Two chemistries sit side by side on this target's surface. Helices present leucine and alanine, which a binder would like to cover with greasy side chains, but acids and bases stand right among them, and a buried charge with no partner is costly. A good binder has to satisfy both at once. The target is a DUF3826 domain-containing protein from Bacteroides acidifaciens, possibly just one domain of it, and the binder is a nanobody. Every structure and every binding outcome described here was computed; none was measured in a laboratory.

Target sequence: MKGLRRVLTEEQIEQILDKYTVGKVAFTLKGYQAIVPNMTEEETAFVLEQLKLAREQAIDYKNMKQISAVFEIYKTKCEQYFNEHGRNWRQMFKDYVNKRNAEKKAQGKKK

Starting nanobody: DVQLQASGGGSVQAGGSLRLSCVASQNINSFVYMGWYRQVPGSQRERVALIATGFTEYAGSVEGRFTISRDNAKNSIYLQMNNLKPEDSAVYYCRAYRKGGYWGQGTQVTVSS

Backbone model:
Amino acid sequence: MKGLRRVLTEEQIEQILDKYTVGKVAFTLKGYQAIVPNMTEEETAFVLEQLKLAREQAIDYKNMKQISAVFEIYKTKCEQYFNEHGRNWRQMFKDYVNKRNAEKKAQGKKK
Amino acid sequence: DVQLQASGGGSVQAGGSLRLSCVASQNINSFVYMGWYRQVPGSQRERVALIATGFTEYAGSVEGRFTISRDNAKNSIYLQMNNLKPEDSAVYYCRAYRKGGYWGQGTQVTVSS
């Protein structure tokens, strides 16, 4: 099926980002802030630039699969950036997942 | 050499509202992000709101009560602060970030019980 070629609204992009949760990580600034301890302003700026580029490049795609493929490119660039700039992405992500799982157990099954 | 001028602070009673303004000397689209920070004596500045292209974010303590916005034609960002609490009393600073950050002068917000 062919999709429409459209400029996505901010709300539509947010819906796609909310659904794109590979490994329990949303591709959003809040997601990165939850993973990266004491995230610096420079790191914040880099992530925001990748989110901006991903949104700009998504305007020509017509379905969620194609848009998610674009976001995966920029997600990978963010992860590489952290590894090259004094962080260990795999360890930070593992720690985040463990913390999130512990919080869910403390809050029960309703969440 | 970016200049940021913040204004709009003042005194209000709890439950009141204030609107802060920050005017930049350069096109605000050139910054990766802008934001509002606040500081009480003896503490570090904390970010209360951030705005970037397609994105806004708030500290949990102000979410639902504060709204950040920008007006590109006026090179300005704003912070609408509703349902103010005594805990919101602080000096508020405008921040702009592009390969380094720039601070505006602070504007005092005082919320009395």
């Amino acid at each position: 099926m062919k999709g429409l070629r459209r400029v996505l609204t901010e709300e539509q992009i947010e819906q796609i980002l909310d659904k794109y949760t590979v490994g329990k990580v949303a591709f959003t600034l809040k997601g990165y802030q939850a993973i990266v301890p004491n995230m610096t302003e420079e790191e914040t700026a880099f992530v925001l630039e990748q989110l901006k580029l991903a949104r700009e490049q998504a305007i020509d795609y017509k379905n969620m699969k194609q848009i998610s493929a674009v976001f995966e490119i920029y997600k990978t660039k963010c992860e590489q950036y952290f590894n090259e700039h004094g962080r260990n992405w795999r360890q930070m992500f593992k720690d985040y997942v463990n913390k999130r799982n512990a919080e869910k157990k403390a809050q029960g099954k309703k969440k | 050499d970016v200049q940021l001028q913040a204004s709009g602070g003042g005194s209000v009673q709890a439950g009141g509202s204030l609107r802060l303004s920050c005017v930049a000397s350069q096109n605000i689209n050139s910054f990766v992000y802008m934001g509002w920070y606040r500081q009480v004596p003896g503490s570090q500045r904390e970010r209360v709101a951030l705005i970037a292209t397609g994105f806004t974010e708030y500290a949990g303590s102000v979410e639902g009560r504060f709204t950040i916005s920008r007006d590109n034609a006026k090179n300005s960002i704003y912070l609408q602060m509703n349902n103010l609490k005594p805990e919101d009393s602080a000096v508020y600073y405008c921040r702009a970030y592009r390969k380094g950050g720039y601070w505006g002068q602070g504007t005092q917000v005082t919320v009395s019980s």

Residues are numbered sequentially along each chain as shown. In the starting model, the binder's CDR1 placed V32 against the target's A45 and E49, and Y33 against E41, T44 and L48, with a hydrogen bond to E41. Framework Y37 also hydrogen-bonded to E41. In CDR2, L50 covered the target's L29, A52 and F55 both met L48, and E57 lay on K30 while hydrogen-bonding to Q33. Framework E63 formed a salt bridge with K30. In CDR3, R95 paired with E41, and Y97 lay across E41, E42 and A45. This nanobody was the first incumbent, to be displaced only by a candidate predicted to bind better.

The first candidate made two replacements in CDR2: L to F at position 50 and T to I at position 53. Set against the incumbent, it was predicted to be a much weaker binder of the target. L50 had covered the target's L29, while T53 had only grazed R55. The model gave no reliable placement for either new side chain. The larger ring at 50 may have fitted poorly, but this pair can't say which replacement did the harm.

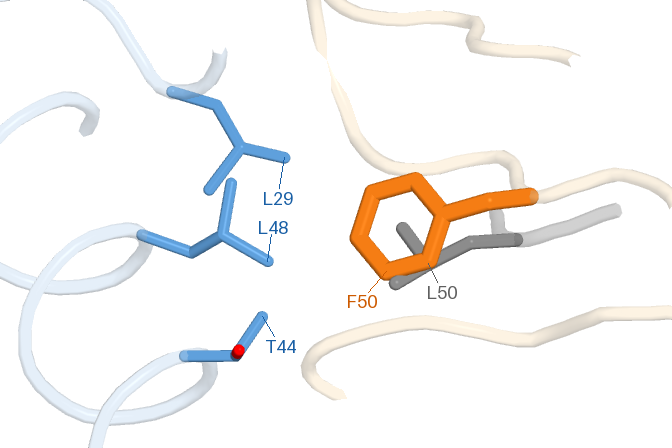
Close-up of L to F at position 50 near target residues L29, T44 and L48, with the old side chain in gray, the new one in orange and the target's residues in blue. These views use one predicted model apiece and draw its polar contacts as dashes; only those that persist from model to model count as bonds in the text.

The next candidate changed Y to T at position 33 in CDR1 and Y to P at position 97 in CDR3. This variant was, by prediction, a much weaker binder than the incumbent. Y33 had hydrogen-bonded to the target's E41 and packed against E41, T44 and L48; Y97 had covered E41, E42 and A45. Two broad aromatic surfaces were removed together, which probably mattered, though the blame can't be divided between them.

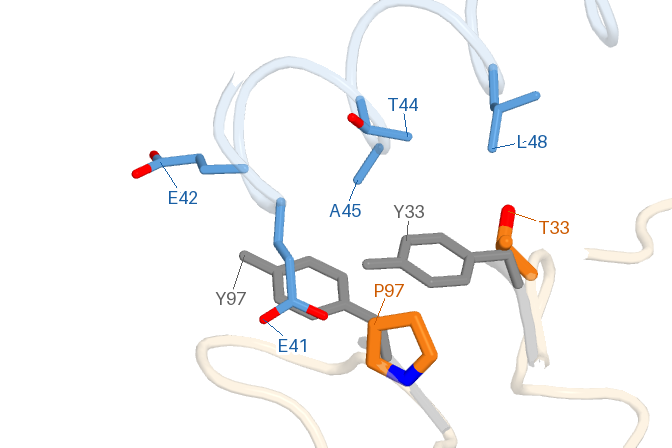
Close-up of Y to T at position 33 and Y to P at position 97, laid onto the earlier design's pose, near target residues E41, E42, T44, A45 and L48.

Another candidate replaced G with K at position 54, in CDR2. The model estimated that this sharply diminished binding. G54 had made only slight contact with the target's E10 and R55, so little was lost directly. A plausible reason is charge: the new lysine brought a positive group into the neighborhood of R55, which is also positive. No dependable bound arrangement was available to test that idea.

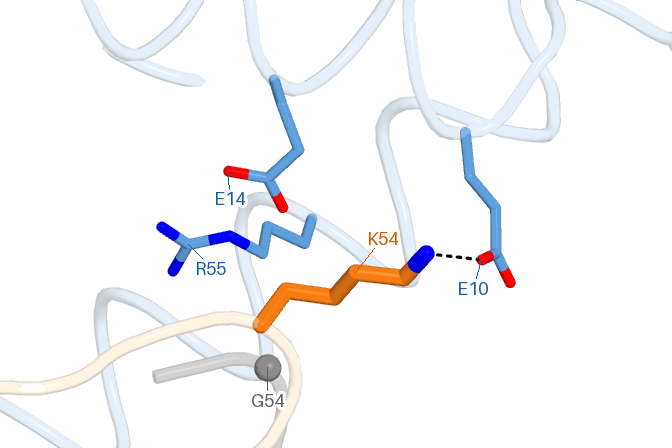
Close-up of G to K at position 54 near target residues E10, E14 and R55.

Then came V to L at position 32 in CDR1, together with F to H at position 55 in CDR2. The takeaway for this pair: predicted binding deteriorated badly. V32 had sat against the target's A45 and E49, and F55 against L48. Histidine is more polar than phenylalanine and may suit a leucine less well, but the leucine at 32 changed at the same time, so neither replacement can be singled out.

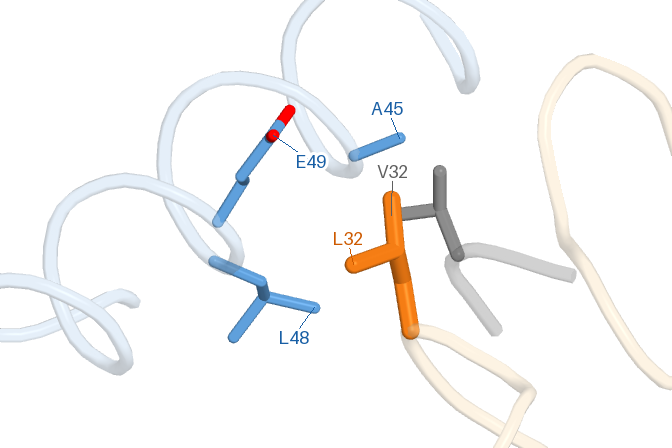
Close-up of V to L at position 32 near target residues A45, L48 and E49.

The following candidate carried L to F at position 50 alone. Set against the incumbent, it was predicted to be a weaker binder of the target. This isolates one half of the first candidate: phenylalanine at 50 was harmful by itself, although the loss was smaller than for the pair. L50 had packed on the target's L29, and the bulkier ring was probably harder to accommodate there.

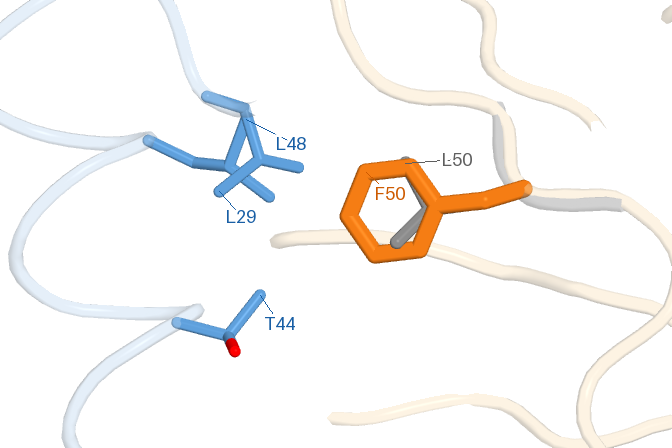
Close-up of L to F at position 50, laid onto the earlier design's pose, near target residues L29, T44 and L48.

Next, Y became G at position 97 in CDR3. This version was predicted to be a much weaker binder than the incumbent. Glycine has no side chain to cover the target's E41, E42 and A45 as the tyrosine had. With only this position altered, the loss points to Y97 as an important part of the modelled interface.

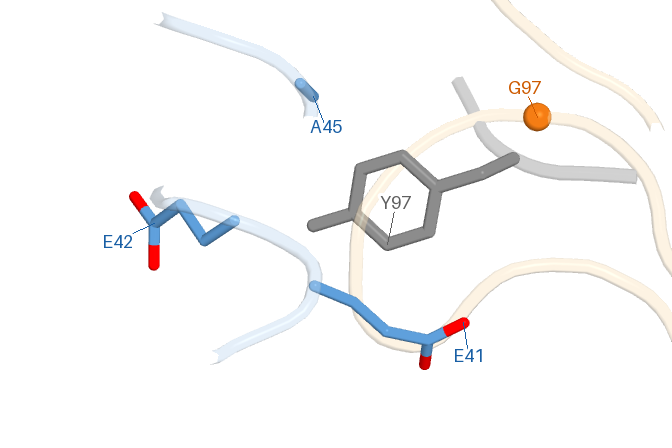
Close-up of Y to G at position 97, laid onto the earlier design's pose, near target residues E41, E42 and A45.

A further candidate replaced A with V at position 52 in CDR2. By the model's estimate, binding was greatly diminished. A52 had packed against the target's L48. Valine is just as greasy, so polarity is an unlikely culprit; its extra bulk is the likelier one, as if the small alanine already filled the space available.

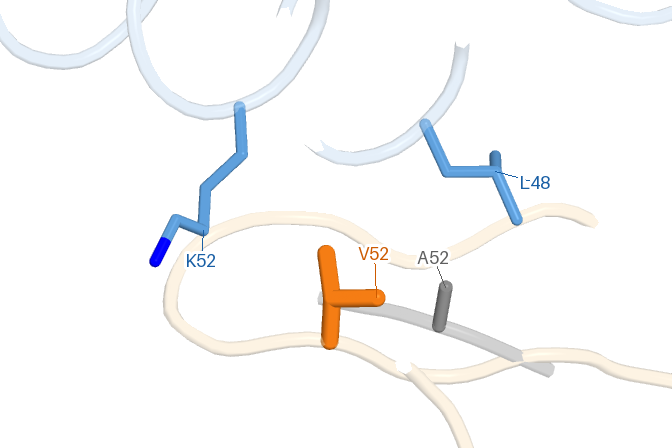
Close-up of A to V at position 52 near target residues L48 and K52.

The candidate after that combined F to Y at position 55 with E to K at position 57, both in CDR2. For this pair, predicted binding fell steeply. F55 had packed on the target's L48, while E57 had lain on K30 and hydrogen-bonded to Q33. Lysine at 57 would set a positive charge near the positive K30, a likely problem, but the tyrosine's share in the loss remains unknown.

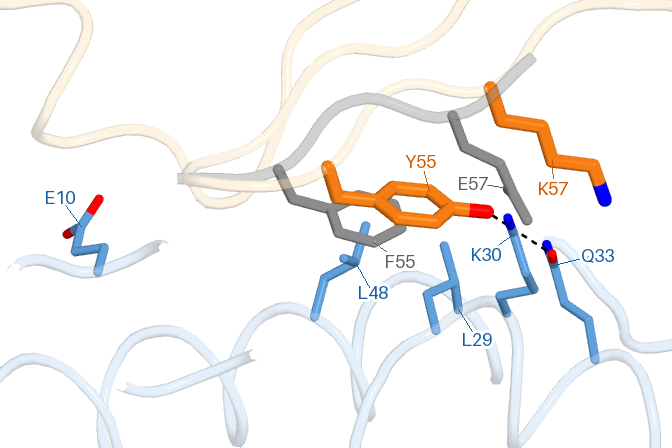
Close-up of F to Y at position 55 and E to K at position 57 near target residues E10, L29, K30, Q33 and L48.

Position 55 was changed again, this time from F to V alone. Set against the incumbent, this variant was predicted to be a stronger binder of the target, and it became the new incumbent. F55 had met only L48, whereas V55 packed on both L29 and L48. Nearby, the binder's T53 gained contact with the target's K52. A compact greasy side chain seems to have suited the leucines here.

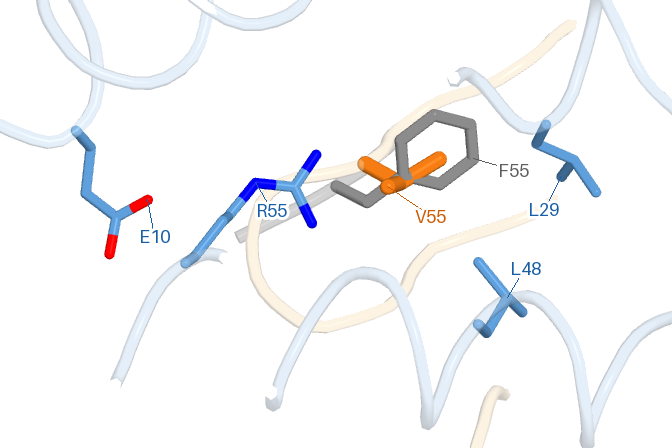
Close-up of F to V at position 55 near target residues E10, L29, L48 and R55.

With V55 carried forward, a candidate replaced T with D at position 53. It was predicted to be no different from the incumbent in binding. D53 kept the contact with the target's K52, and its backbone gained a hydrogen bond to R55. Meanwhile, the binder's R95 lost its packing against E41. Those changes may have roughly offset each other. The incumbent kept T53.

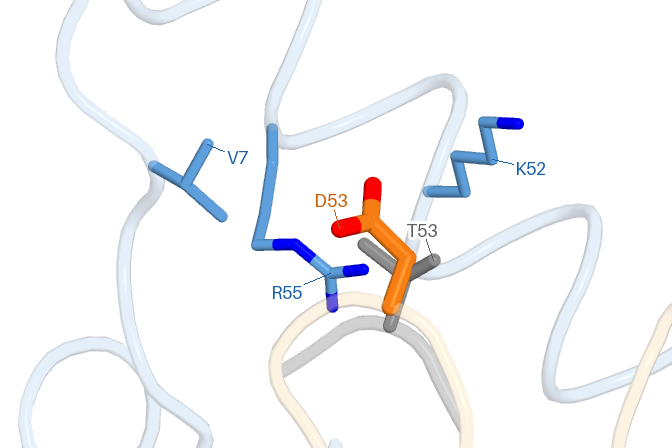
Close-up of T to D at position 53 near target residues V7, K52 and R55.

Next was V to I at position 32 in CDR1. The model estimated that this did not change binding appreciably. V32 had packed on the target's A45, L48 and E49; I32 kept A45 and E49 but lost L48. The two side chains are similarly greasy and differ little in size, which fits the flat result. V32 stayed.

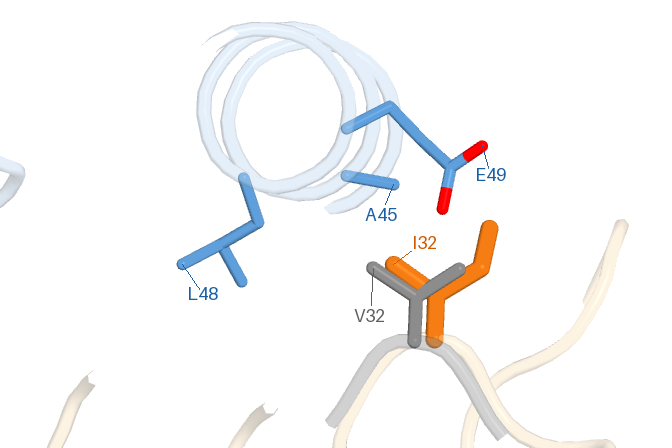
Close-up of V to I at position 32 near target residues A45, L48 and E49.

Another candidate changed Y to V at position 97. Here predicted binding deteriorated severely. The tyrosine had packed on the target's E41 and A45, while the valine only brushed A45. There were gains elsewhere: binder R47 formed a salt bridge with E41, and the backbone of N29 hydrogen-bonded to K52. But Y33 moved its packing from E41 to A45, R95 lost its packing on E41, and T53 lost K52. Valine was probably too small to replace the tyrosine's broad surface.

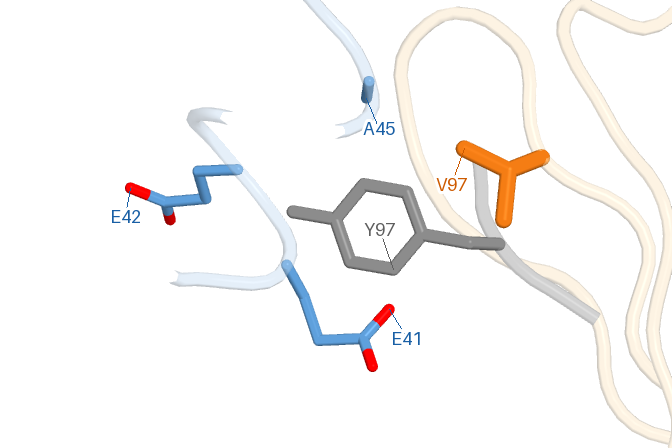
Close-up of Y to V at position 97 near target residues E41, E42 and A45.

Then E was replaced by N at position 57 in CDR2. Set against the incumbent, the candidate was predicted to be a stronger binder of the target, and N57 joined V55 in the new incumbent. N57 kept the packing on L29 and the hydrogen bond to Q33, but lost E57's contact with K30. R95 also lost its packing on E41. Fewer contacts do not explain a gain; the most they show is that a shorter, neutral side chain could still serve L29 and Q33.

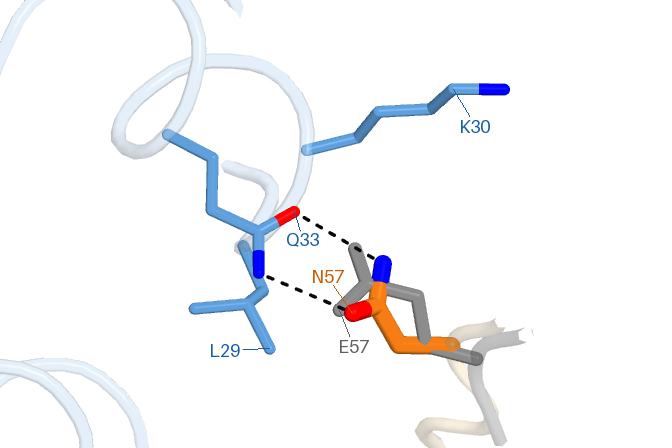
Close-up of E to N at position 57 near target residues L29, K30 and Q33.

The next candidate paired L to V at position 50 with Y to L at position 97. It was predicted to be a much weaker binder than the incumbent. L50 had packed on the target's L29 and L48, and Y97 on E41, E42 and A45. Both replacements kept a greasy side chain but gave up size, and leucine also lacks the aromatic ring. Their separate effects can't be read from this result.

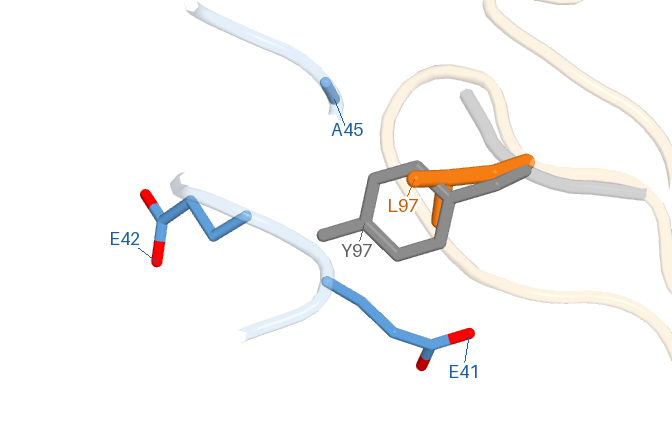
Close-up of Y to L at position 97, laid onto the earlier design's pose, near target residues E41, E42 and A45.

Position 97 was also changed from Y to D, with nothing else altered. The model estimated that this strongly diminished binding. The aspartate gave up the aromatic surface that had covered E41, E42 and A45, and it would bring a negative charge toward two acids. Repulsion is therefore a plausible added penalty, on top of the lost ring.

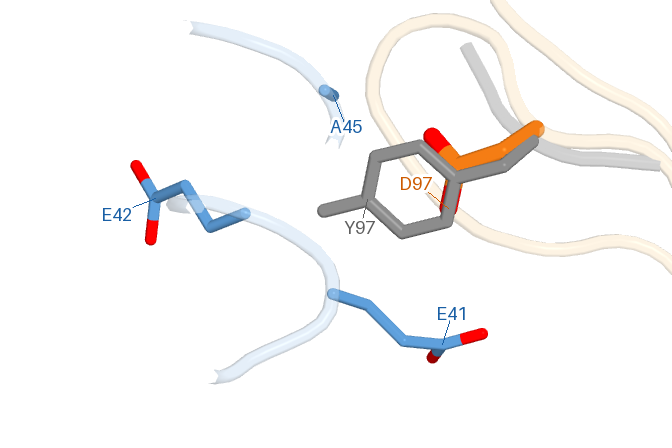
Close-up of Y to D at position 97, laid onto the earlier design's pose, near target residues E41, E42 and A45.

The following candidate replaced T with G at position 53. Predicted binding deteriorated, by a plain margin rather than a large one. In the incumbent, the backbone of T53 hydrogen-bonded to the target's R55; G53 held no steady contact with the target. Glycine's flexibility may have made that backbone contact harder to keep.

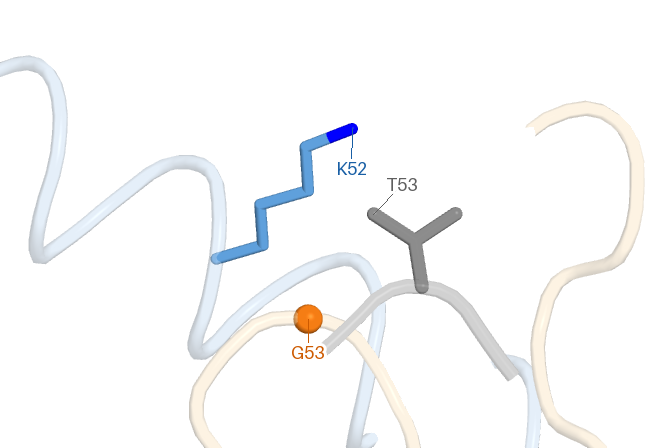
Close-up of T to G at position 53 near target residue K52.

Next came a pair of neighboring replacements in CDR2: T to D at position 53 and G to K at position 54. Set against the incumbent, this variant was predicted to be a stronger binder of the target, and both residues were carried forward with V55 and N57. D53 formed a salt bridge with the target's R55, while K54 formed one with D18 and packed on V22. V55 shifted from L29 and L48 to V25 and A26. Two well-matched charge pairs offer a reasonable explanation, though the pair was judged only as a whole.

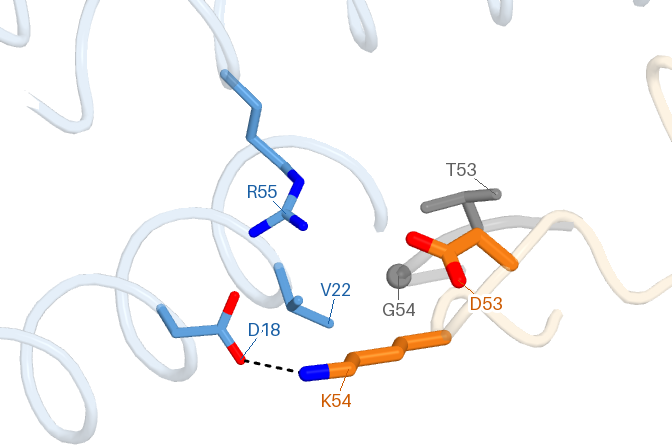
Close-up of T to D at position 53 and G to K at position 54, with the old binder laid onto the new pose, near target residues D18, V22 and R55.

A to V at position 52 was then tried again, now in this altered loop. The variant was predicted to be a much weaker binder than the incumbent. A52 still packed on the target's L48, and the larger valine again had no trustworthy placement. The same steep loss in two backgrounds strengthens the inference that added bulk is poorly tolerated here.

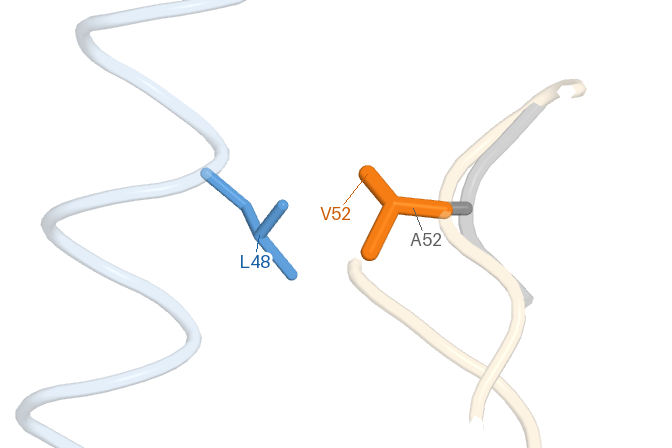
Close-up of A to V at position 52, laid onto the earlier design's pose, near target residue L48.

One more candidate joined A to G at position 52 with Y to F at position 97. The model estimated that this pair greatly diminished binding. A52 had packed on L48, and Y97 on E41, E42 and A45. Glycine removed a small greasy contact, while phenylalanine kept the ring but lost the polar hydroxyl. Either change could have contributed, and the result doesn't separate them.

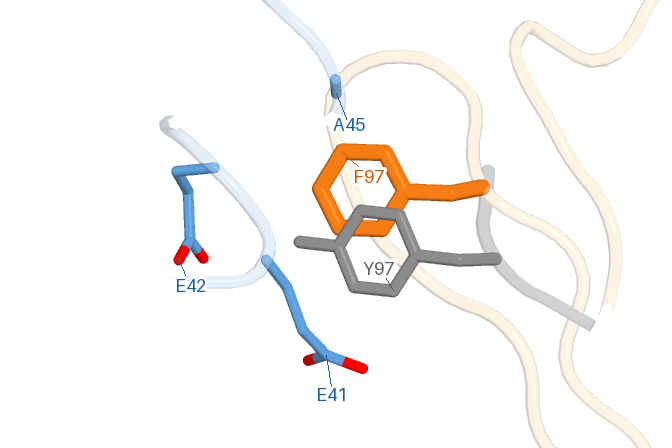
Close-up of Y to F at position 97 near target residues E41, E42 and A45.

That left the D53, K54, V55 and N57 design as the overall best, predicted to bind far more strongly than the starting nanobody.

Final nanobody: DVQLQASGGGSVQAGGSLRLSCVASQNINSFVYMGWYRQVPGSQRERVALIADKVTNYAGSVEGRFTISRDNAKNSIYLQMNNLKPEDSAVYYCRAYRKGGYWGQGTQVTVSS

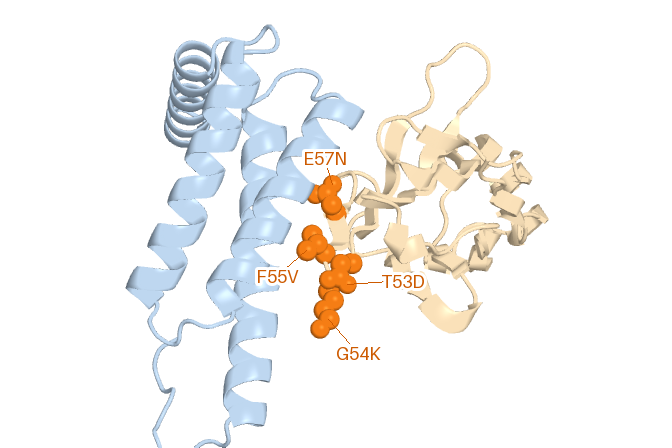
The whole final complex, with the target in pale blue, the binder in pale orange and the side chains that differ from the start shown as orange spheres.

What the predictions favor is a binder that treats this site as two neighboring problems. Around the target's E41, E42 and A45, they favor tyrosine at 97: glycine, valine and aspartate each cost a great deal on their own, while proline, leucine and phenylalanine were tried only alongside other changes. Y33, Y37 and R95 also engage E41 in the final model, but none was tested alone. At 32, valine and isoleucine looked interchangeable against A45 and E49; leucine's effect is unresolved.

In CDR2, the predictions favor small or compact greasy side chains. Alanine at 52 suits L48, and valine there should be avoided. Valine at 55 was preferred to phenylalanine. Leucine at 50 was preferred to phenylalanine too, although L50 has no listed contact in the final model. At 57, neutral asparagine outdid glutamate while still reaching L29 and Q33.

Charges need partners. Aspartate at 53 faces R55, and lysine at 54 faces D18, with V22 alongside. Aspartate alone made no clear difference, and lysine alone was sharply unfavorable in the starting design. Their joint gain came after positions 55 and 57 had changed, so how much each depends on the other is still open. E63, paired with K30 throughout, was never varied. The broad advice is to keep the tyrosine at 97, avoid bulk at 52, and add a charge only where an opposite one can meet it.